Fitting a nanobody to the strands of a bacterial cupin

A patch of beta strands lined with aromatic rings poses a double problem for a binder: it must cover those rings while satisfying the polar groups among them. The target here, a bacterial cupin type-2 domain-containing protein, presents such a patch to a nanobody. All structures and binding outcomes below come from a computational model, not from measurement.

Target sequence: MVNDPRIKIERWGSGSNEPLSEAALVKLLERQGYRCTRYTYPAGTYFPEHSHDVDKVDAVLKGRFKISLYGESVILMAGDYIYIPAKTTHSAEVIGNESVVSIDAVK

Starting nanobody: QVQLVESGGGLVQAGDSLRLSCAASGRTSSLATMAWFRQAPGKEREFVAAIMLKHGGLYYADSVRGRFTISKDNAKNTVNLRMNSLKSEDTAIYYCAARVVPFNPDLEDEDEYDYWGQGTQVTVSS

Here is the predicted structure of the unmutated complex.
Amino acid sequence: MVNDPRIKIERWGSGSNEPLSEAALVKLLERQGYRCTRYTYPAGTYFPEHSHDVDKVDAVLKGRFKISLYGESVILMAGDYIYIPAKTTHSAEVIGNESVVSIDAVK
Amino acid sequence: QVQLVESGGGLVQAGDSLRLSCAASGRTSSLATMAWFRQAPGKEREFVAAIMLKHGGLYYADSVRGRFTISKDNAKNTVNLRMNSLKSEDTAIYYCAARVVPFNPDLEDEDEYDYWGQGTQVTVSS
Repeated sequence: MVNDPRIKIERWGSGSNEPLSEAALVKLLERQGYRCTRYTYPAGTYFPEHSHDVDKVDAVLKGRFKISLYGESVILMAGDYIYIPAKTTHSAEVIGNESVVSIDAVK
Repeated sequence: QVQLVESGGGLVQAGDSLRLSCAASGRTSSLATMAWFRQAPGKEREFVAAIMLKHGGLYYADSVRGRFTISKDNAKNTVNLRMNSLKSEDTAIYYCAARVVPFNPDLEDEDEYDYWGQGTQVTVSS
């Protein structure tokens, strides 16, 4: 269970029967005002602690993407996306043996 | 165009540490990834480590994970490779490489890199 109320994670399909797809997820995030870019990260890729000056969303299409922020860690899988507000320190890691396909959304 | 220049190679003893630097010049704002490759005598060139310049993602070959650290210095437009606990098997010419395509997962495929340095020799003696 996530203890920090600032951690906001959403999951594709919680209110819809539309199947997960890159196009559908990008469309959803673009409607919220984000610009989206697709990235693929090989297994073992690690992002040391950092922050951004803009609000961002990390949305996962494939693989297991561990995000750490506010002293906690969460594992995102296909259909999960996390809101990371501007200036929020976080780190990330591709875990398991599969590449992560992620949508990087920024405002 | 982009030019890459490696420095910091040399002769060291097993167990020593060494730091390589790769200075990038030219139209560097278009670069997405910088990486280190190495070629030991009689072997094919192999991937060592990569850094995704925009987001800071780090990726290492299994043979160097835990011993080598790749990092960047944005102020000097350089990428560094700190090599700790060096072994004789690390003896090679080390090449800096860079590419503009940000989303290709084949970080280890040398054919995906657009720019290459001339290399710097690292020799690790027993």

Numbering runs sequentially along each chain, without an antibody scheme. The site centres on target residues Arg38 to Pro48. The binder meets it with Met52, His55, Leu58 and Tyr59 of its CDR2 loop and Pro105 and Leu107 of CDR3. Every change is to the binder, and each variant is made from and compared with the baseline, the best design so far.

Problem: Gly57 in CDR2 lightly brushes target Thr45, Tyr46 and Phe47. What does Gly57Trp do?

Solution: The variant ranks far worse and cannot be placed reliably on the target. There may be no room for an indole where glycine has only a hydrogen. The starting design stays the baseline.

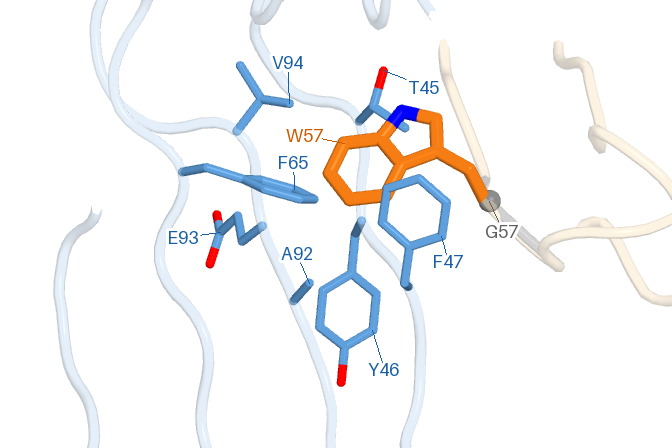
Gly57Trp overlaid on the baseline pose near target Thr45, Tyr46 and Phe47, with the old side chain gray, the new one orange and target residues blue. Dashes in these pictures mark polar contacts in a single prediction; the text follows the consensus of the predictions, so the two can differ.

Problem: In CDR3, Pro105 rests on target Thr40 and Leu107 on target Pro42. How does Pro105Ile + Leu107Lys fare?

Solution: It is predicted to bind far more weakly, with no dependable pose. Putting a charge at a nonpolar contact could be costly, as could reshaping the loop.

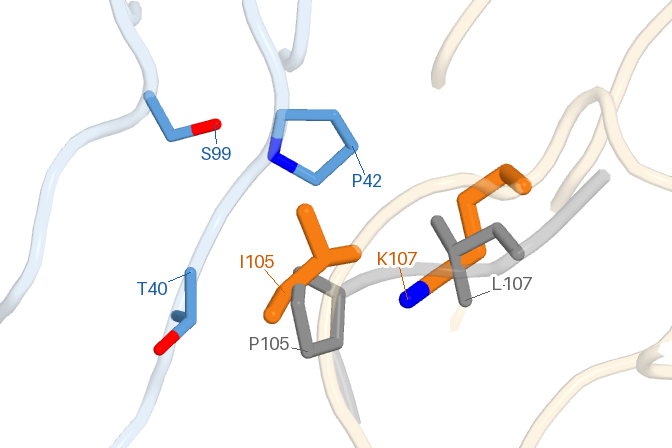
Pro105Ile + Leu107Lys with target Thr40, Pro42 and Ser99.

Problem: Tyr59 in CDR2 lies against target Pro42, and binder Pro105 against target Thr40. What follows from Tyr59Ser + Pro105Ser?

Solution: The result is a large predicted loss and an uncertain pose. Small, polar serines probably cannot replace the packing surface of the rings.

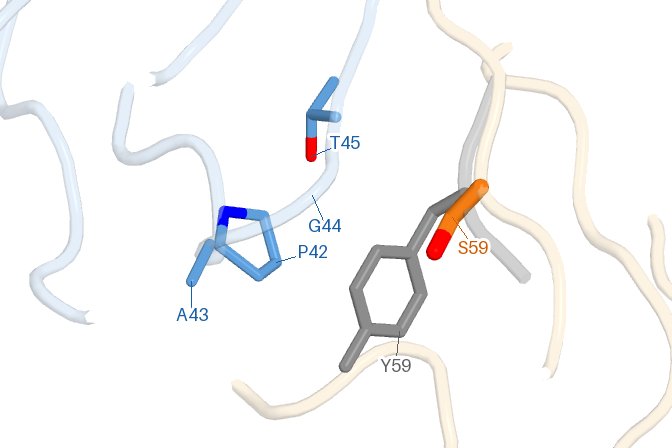
Tyr59Ser with target Pro42, Ala43, Gly44 and Thr45.

Problem: Pro102 in CDR3 grazes target Tyr39, while binder Pro105 sits on target Thr40. What about Pro102Gln + Pro105Ser?

Solution: The pair is predicted to be tolerated, ranking about level, and is not kept. Gln102 skims target Thr37 and Tyr39, and Ser105 retains the contact with target Thr40. This suggests that losing Tyr59 is the previous variant's main trouble.

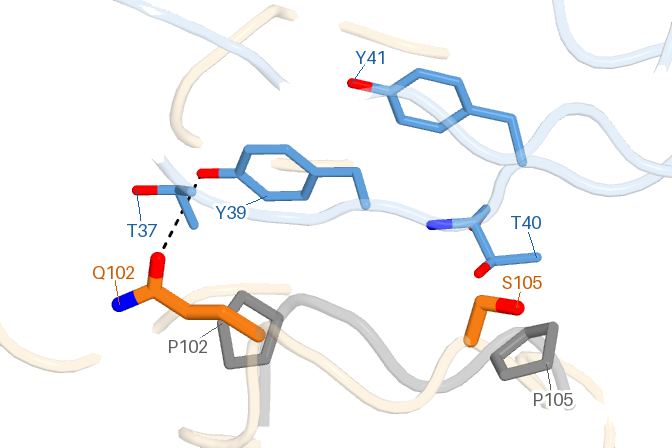
Pro102Gln + Pro105Ser with target Thr37, Tyr39, Thr40 and Tyr41.

Problem: Leu58 in CDR2 forms a backbone-to-backbone hydrogen bond with target Tyr46 and leans on target Pro48. Phe103 in CDR3 just reaches target Arg38, Tyr39 and Thr40. How does Leu58Phe + Phe103Trp compare?

Solution: It is expected to be a weaker binder, and its placement is unclear. Both side chains grow, so either might crowd the interface.

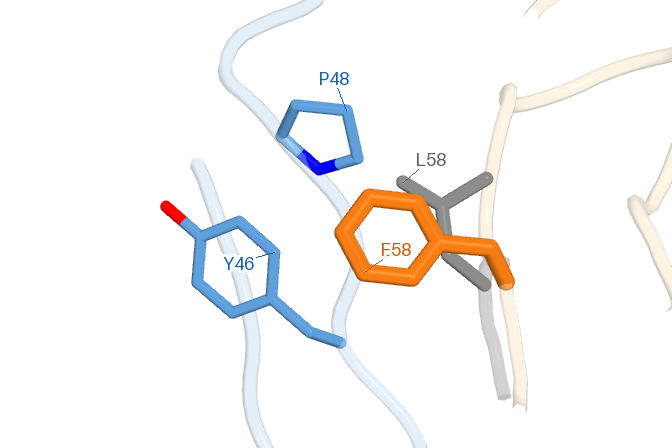
Leu58Phe with target Tyr46 and Pro48.

Problem: Lys54 in CDR2 makes glancing contact with target Tyr39. What is the effect of Lys54Trp?

Solution: This variant ranks worse, and no trustworthy pose emerges. A broad, rigid ring may fit poorly where a flexible chain can bend away.

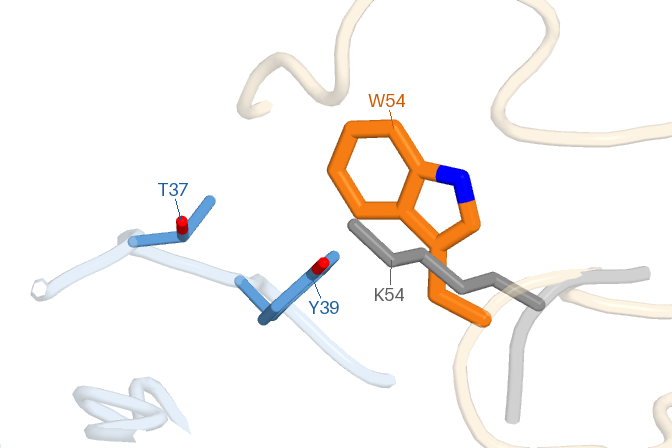
Lys54Trp with target Thr37 and Tyr39.

Problem: Binder Gly57 skims target Thr45 through Phe47, and binder Pro102 grazes target Tyr39. What happens with Gly57Phe + Pro102Trp?

Solution: The pair is predicted to be very damaging, leaving the complex ill defined. Crowding at position 57 is again plausible, though the tryptophan may contribute.

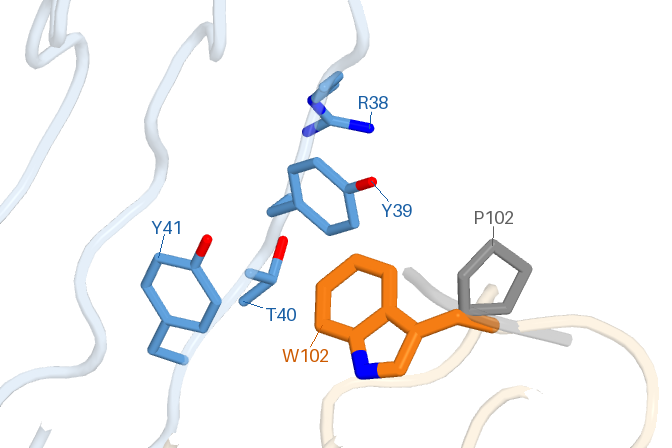
Pro102Trp overlaid on the baseline pose, with target Arg38 through Tyr41.

Problem: Binder Gly57 and Phe103 lightly touch target Thr45 through Phe47 and Arg38 through Thr40, respectively. Where does Gly57Val + Phe103Met rank?

Solution: It ranks far worse and lacks a reliable pose. Even valine may be too large at position 57, although its effect cannot be separated from the methionine's.

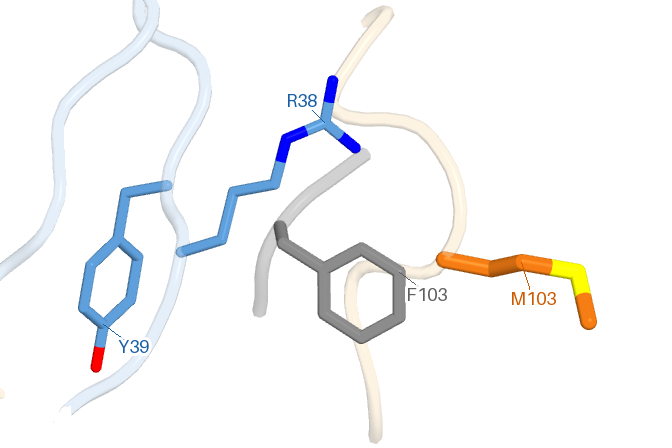
Phe103Met overlaid on the baseline pose, with target Arg38 and Tyr39.

Problem: His55 in CDR2 hydrogen-bonds to target Tyr39 and Asp104, packing against both and against target Phe47. What does His55Gln do?

Solution: The variant is predicted to bind far more tightly and becomes the baseline. Gln55 loses those hydrogen bonds but nestles against target Tyr39, Tyr41 and Phe47. Its flexible, neutral chain may follow these aromatic surfaces better than a rigid imidazole. Hydrogen bonds can be worth little when they merely replace bonds to water.

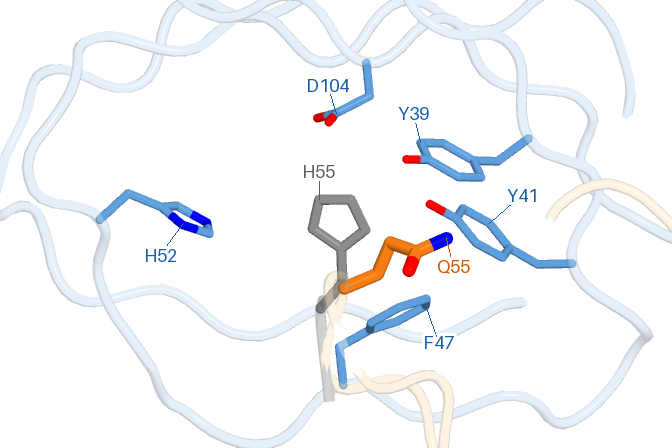
His55Gln with target Tyr39, Tyr41, Phe47 and Asp104.

Problem: With Gln55 in place, binder Gly57 still brushes target Thr45 through Phe47. How does Gly57Trp fare in this setting?

Solution: Once more there is a large predicted loss and no settled pose. The nearby glutamine apparently opens no room for the ring.

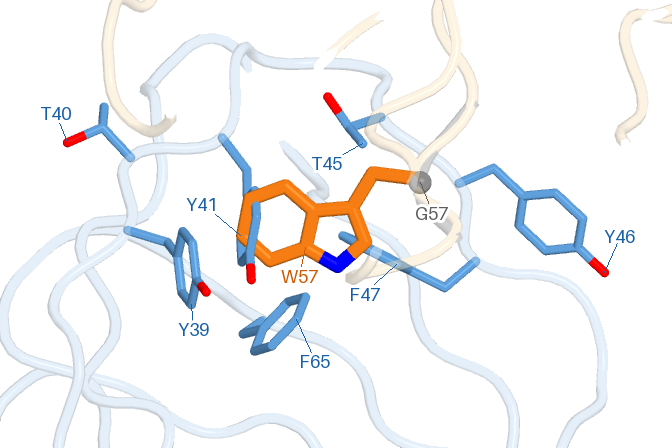
Gly57Trp overlaid on the baseline pose, with target Tyr41, Thr45, Tyr46 and Phe47.

Problem: Binder Gln55 lies against target Tyr39, Tyr41 and Phe47, while binder Gly57 skirts target Thr45 through Phe47. What comes of Gln55Asn + Gly57Asp?

Solution: This is expected to be a much weaker binder, of uncertain orientation. The shorter amide may miss the rings, and the aspartate may force an unpaired charge against the strand.

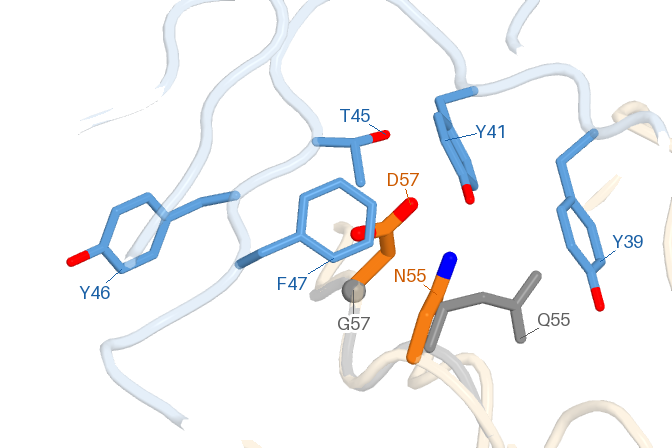
Gln55Asn + Gly57Asp overlaid on the baseline pose, with target Tyr39, Tyr41 and Thr45 through Phe47.

Problem: In CDR3, Val100 has no lasting target contact and Pro102 only grazes target Tyr39. What does Val100Thr + Pro102Ala bring?

Solution: It brings a predicted gain, and both changes join the baseline. Neither new residue touches the target consistently, so the contacts do not explain the result.

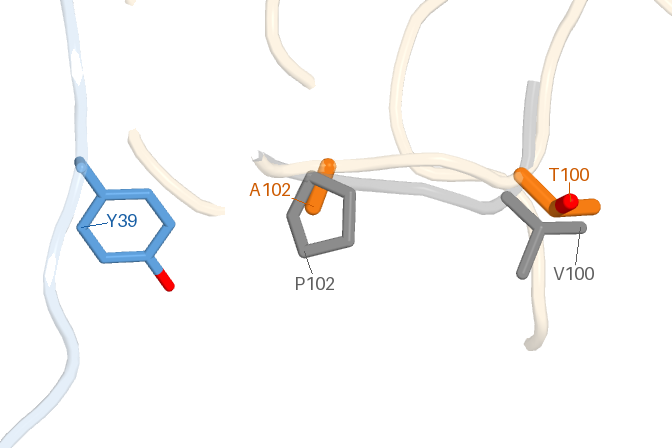
Val100Thr + Pro102Ala with target Tyr39.

Problem: Binder Gly57 skims target Thr45 through Phe47, and binder Leu58 bonds to the backbone of target Tyr46 while resting on target Pro48. How does Gly57Glu + Leu58Ile compare?

Solution: Predicted binding is far weaker, with no convincing pose. Given the other variants at position 57, losing glycine is the likelier cause.

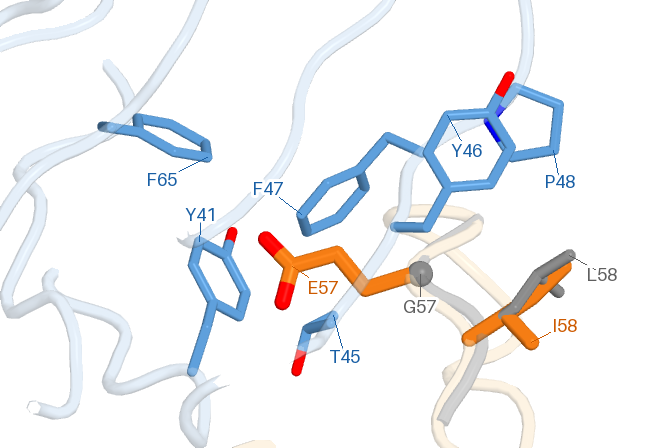
Gly57Glu + Leu58Ile overlaid on the baseline pose, with target Thr45 through Pro48.

Problem: Gly56 in CDR2 has faint contact with target Tyr46, Phe47 and Pro48. What follows from Gly56Thr?

Solution: The change is predicted to be strongly damaging. Thr56 meets target His50, but the binder shifts and its Met52 loses contact with target Thr45. The branched side chain seems to gain its contact at the expense of the loop's overall fit.

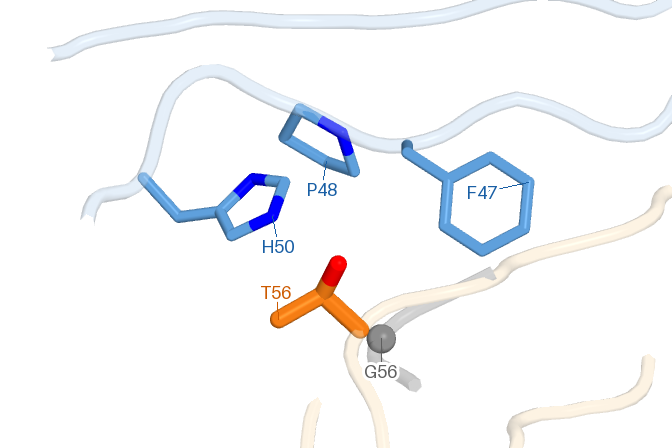
Gly56Thr with target Phe47, Pro48 and His50.

Problem: Binder Leu58 holds the backbone of target Tyr46 and leans on target Pro48, while binder Phe103 now has no persistent target contact. What about Leu58Val + Phe103Asp?

Solution: The pair is predicted to be advantageous and is carried forward. Val58 keeps the backbone bond and packs against target Tyr46 instead of Pro48. Asp103 forms a salt bridge with target Arg38, rests on target Tyr39, and hydrogen-bonds to the backbone and side chain of target Thr40. A carboxylate plausibly suits this row of donors, but neither change is tested alone.

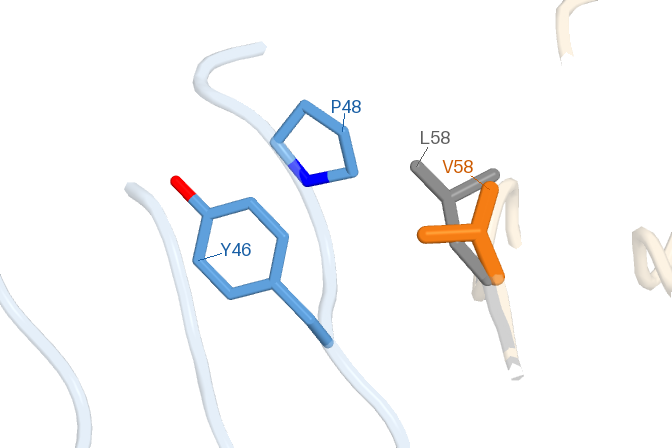
Leu58Val with target Tyr46 and Pro48.

Problem: In this baseline, binder Ala102 just reaches target Tyr39. What does Ala102Lys do?

Solution: It ranks about the same, so alanine stays. Lys102 makes the same light contact, and its charge probably remains in water.

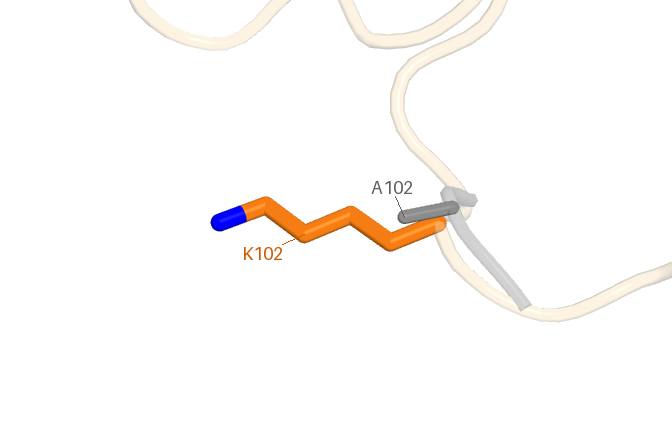
Ala102Lys, with no target residue near enough to be drawn.

Problem: Binder Lys54 still grazes target Tyr39. How does Lys54Ile fare?

Solution: Predicted binding is essentially unchanged, and lysine stays. Ile54 also only brushes target Tyr39, suggesting that this position needs no charge, even though tryptophan's bulk seems unwelcome.

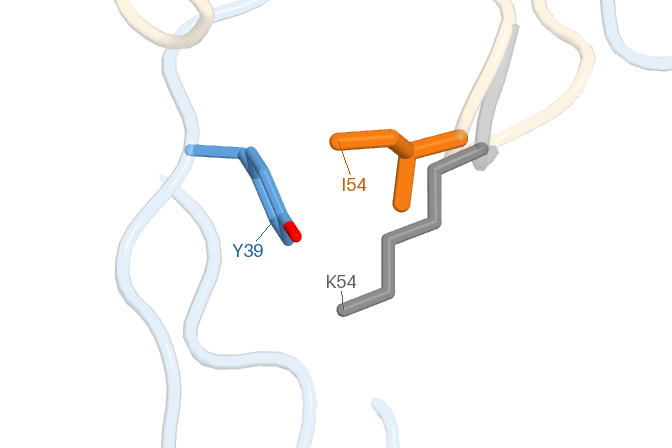
Lys54Ile with target Tyr39.

The best design overall carries His55Gln + Leu58Val + Val100Thr + Pro102Ala + Phe103Asp. It ranks far better than the start, and its interface is predicted with confidence.

Final nanobody: QVQLVESGGGLVQAGDSLRLSCAASGRTSSLATMAWFRQAPGKEREFVAAIMLKQGGVYYADSVRGRFTISKDNAKNTVNLRMNSLKSEDTAIYYCAARTVADNPDLEDEDEYDYWGQGTQVTVSS

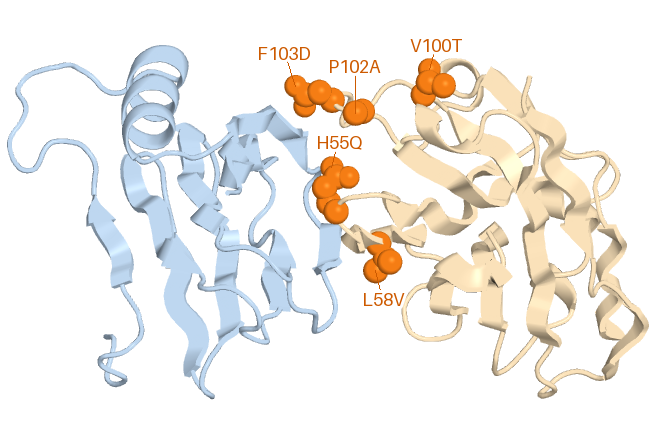
The final complex, with the target pale blue, the binder pale orange and side chains that differ from the start as orange spheres.

The predictions favor a binder whose CDR2 lies close along the target's aromatic stretch. That means glutamine at 55 against target Tyr39 and Tyr41, methionine at 52 against target Tyr41 and Thr45, and a modest aliphatic residue at 58 whose backbone pairs with target Tyr46. Binder Tyr59, Pro105 and Leu107 supply nonpolar surface around target Pro42, although serine appears acceptable at 105. Aspartate at 103, favored together with Val58, complements target Arg38 and Thr40.

The predictions also favor keeping glycine at binder positions 56 and 57, since every variant replacing either ranks far worse. They argue against tryptophan at 54 and, less certainly because the changes come in pairs, against larger aromatic residues at 58 and 103, serine at 59 and lysine at 107. Position 102 accepts several side chains. It and the glycines all touch the target only lightly, so light contact alone does not show where there is room to build.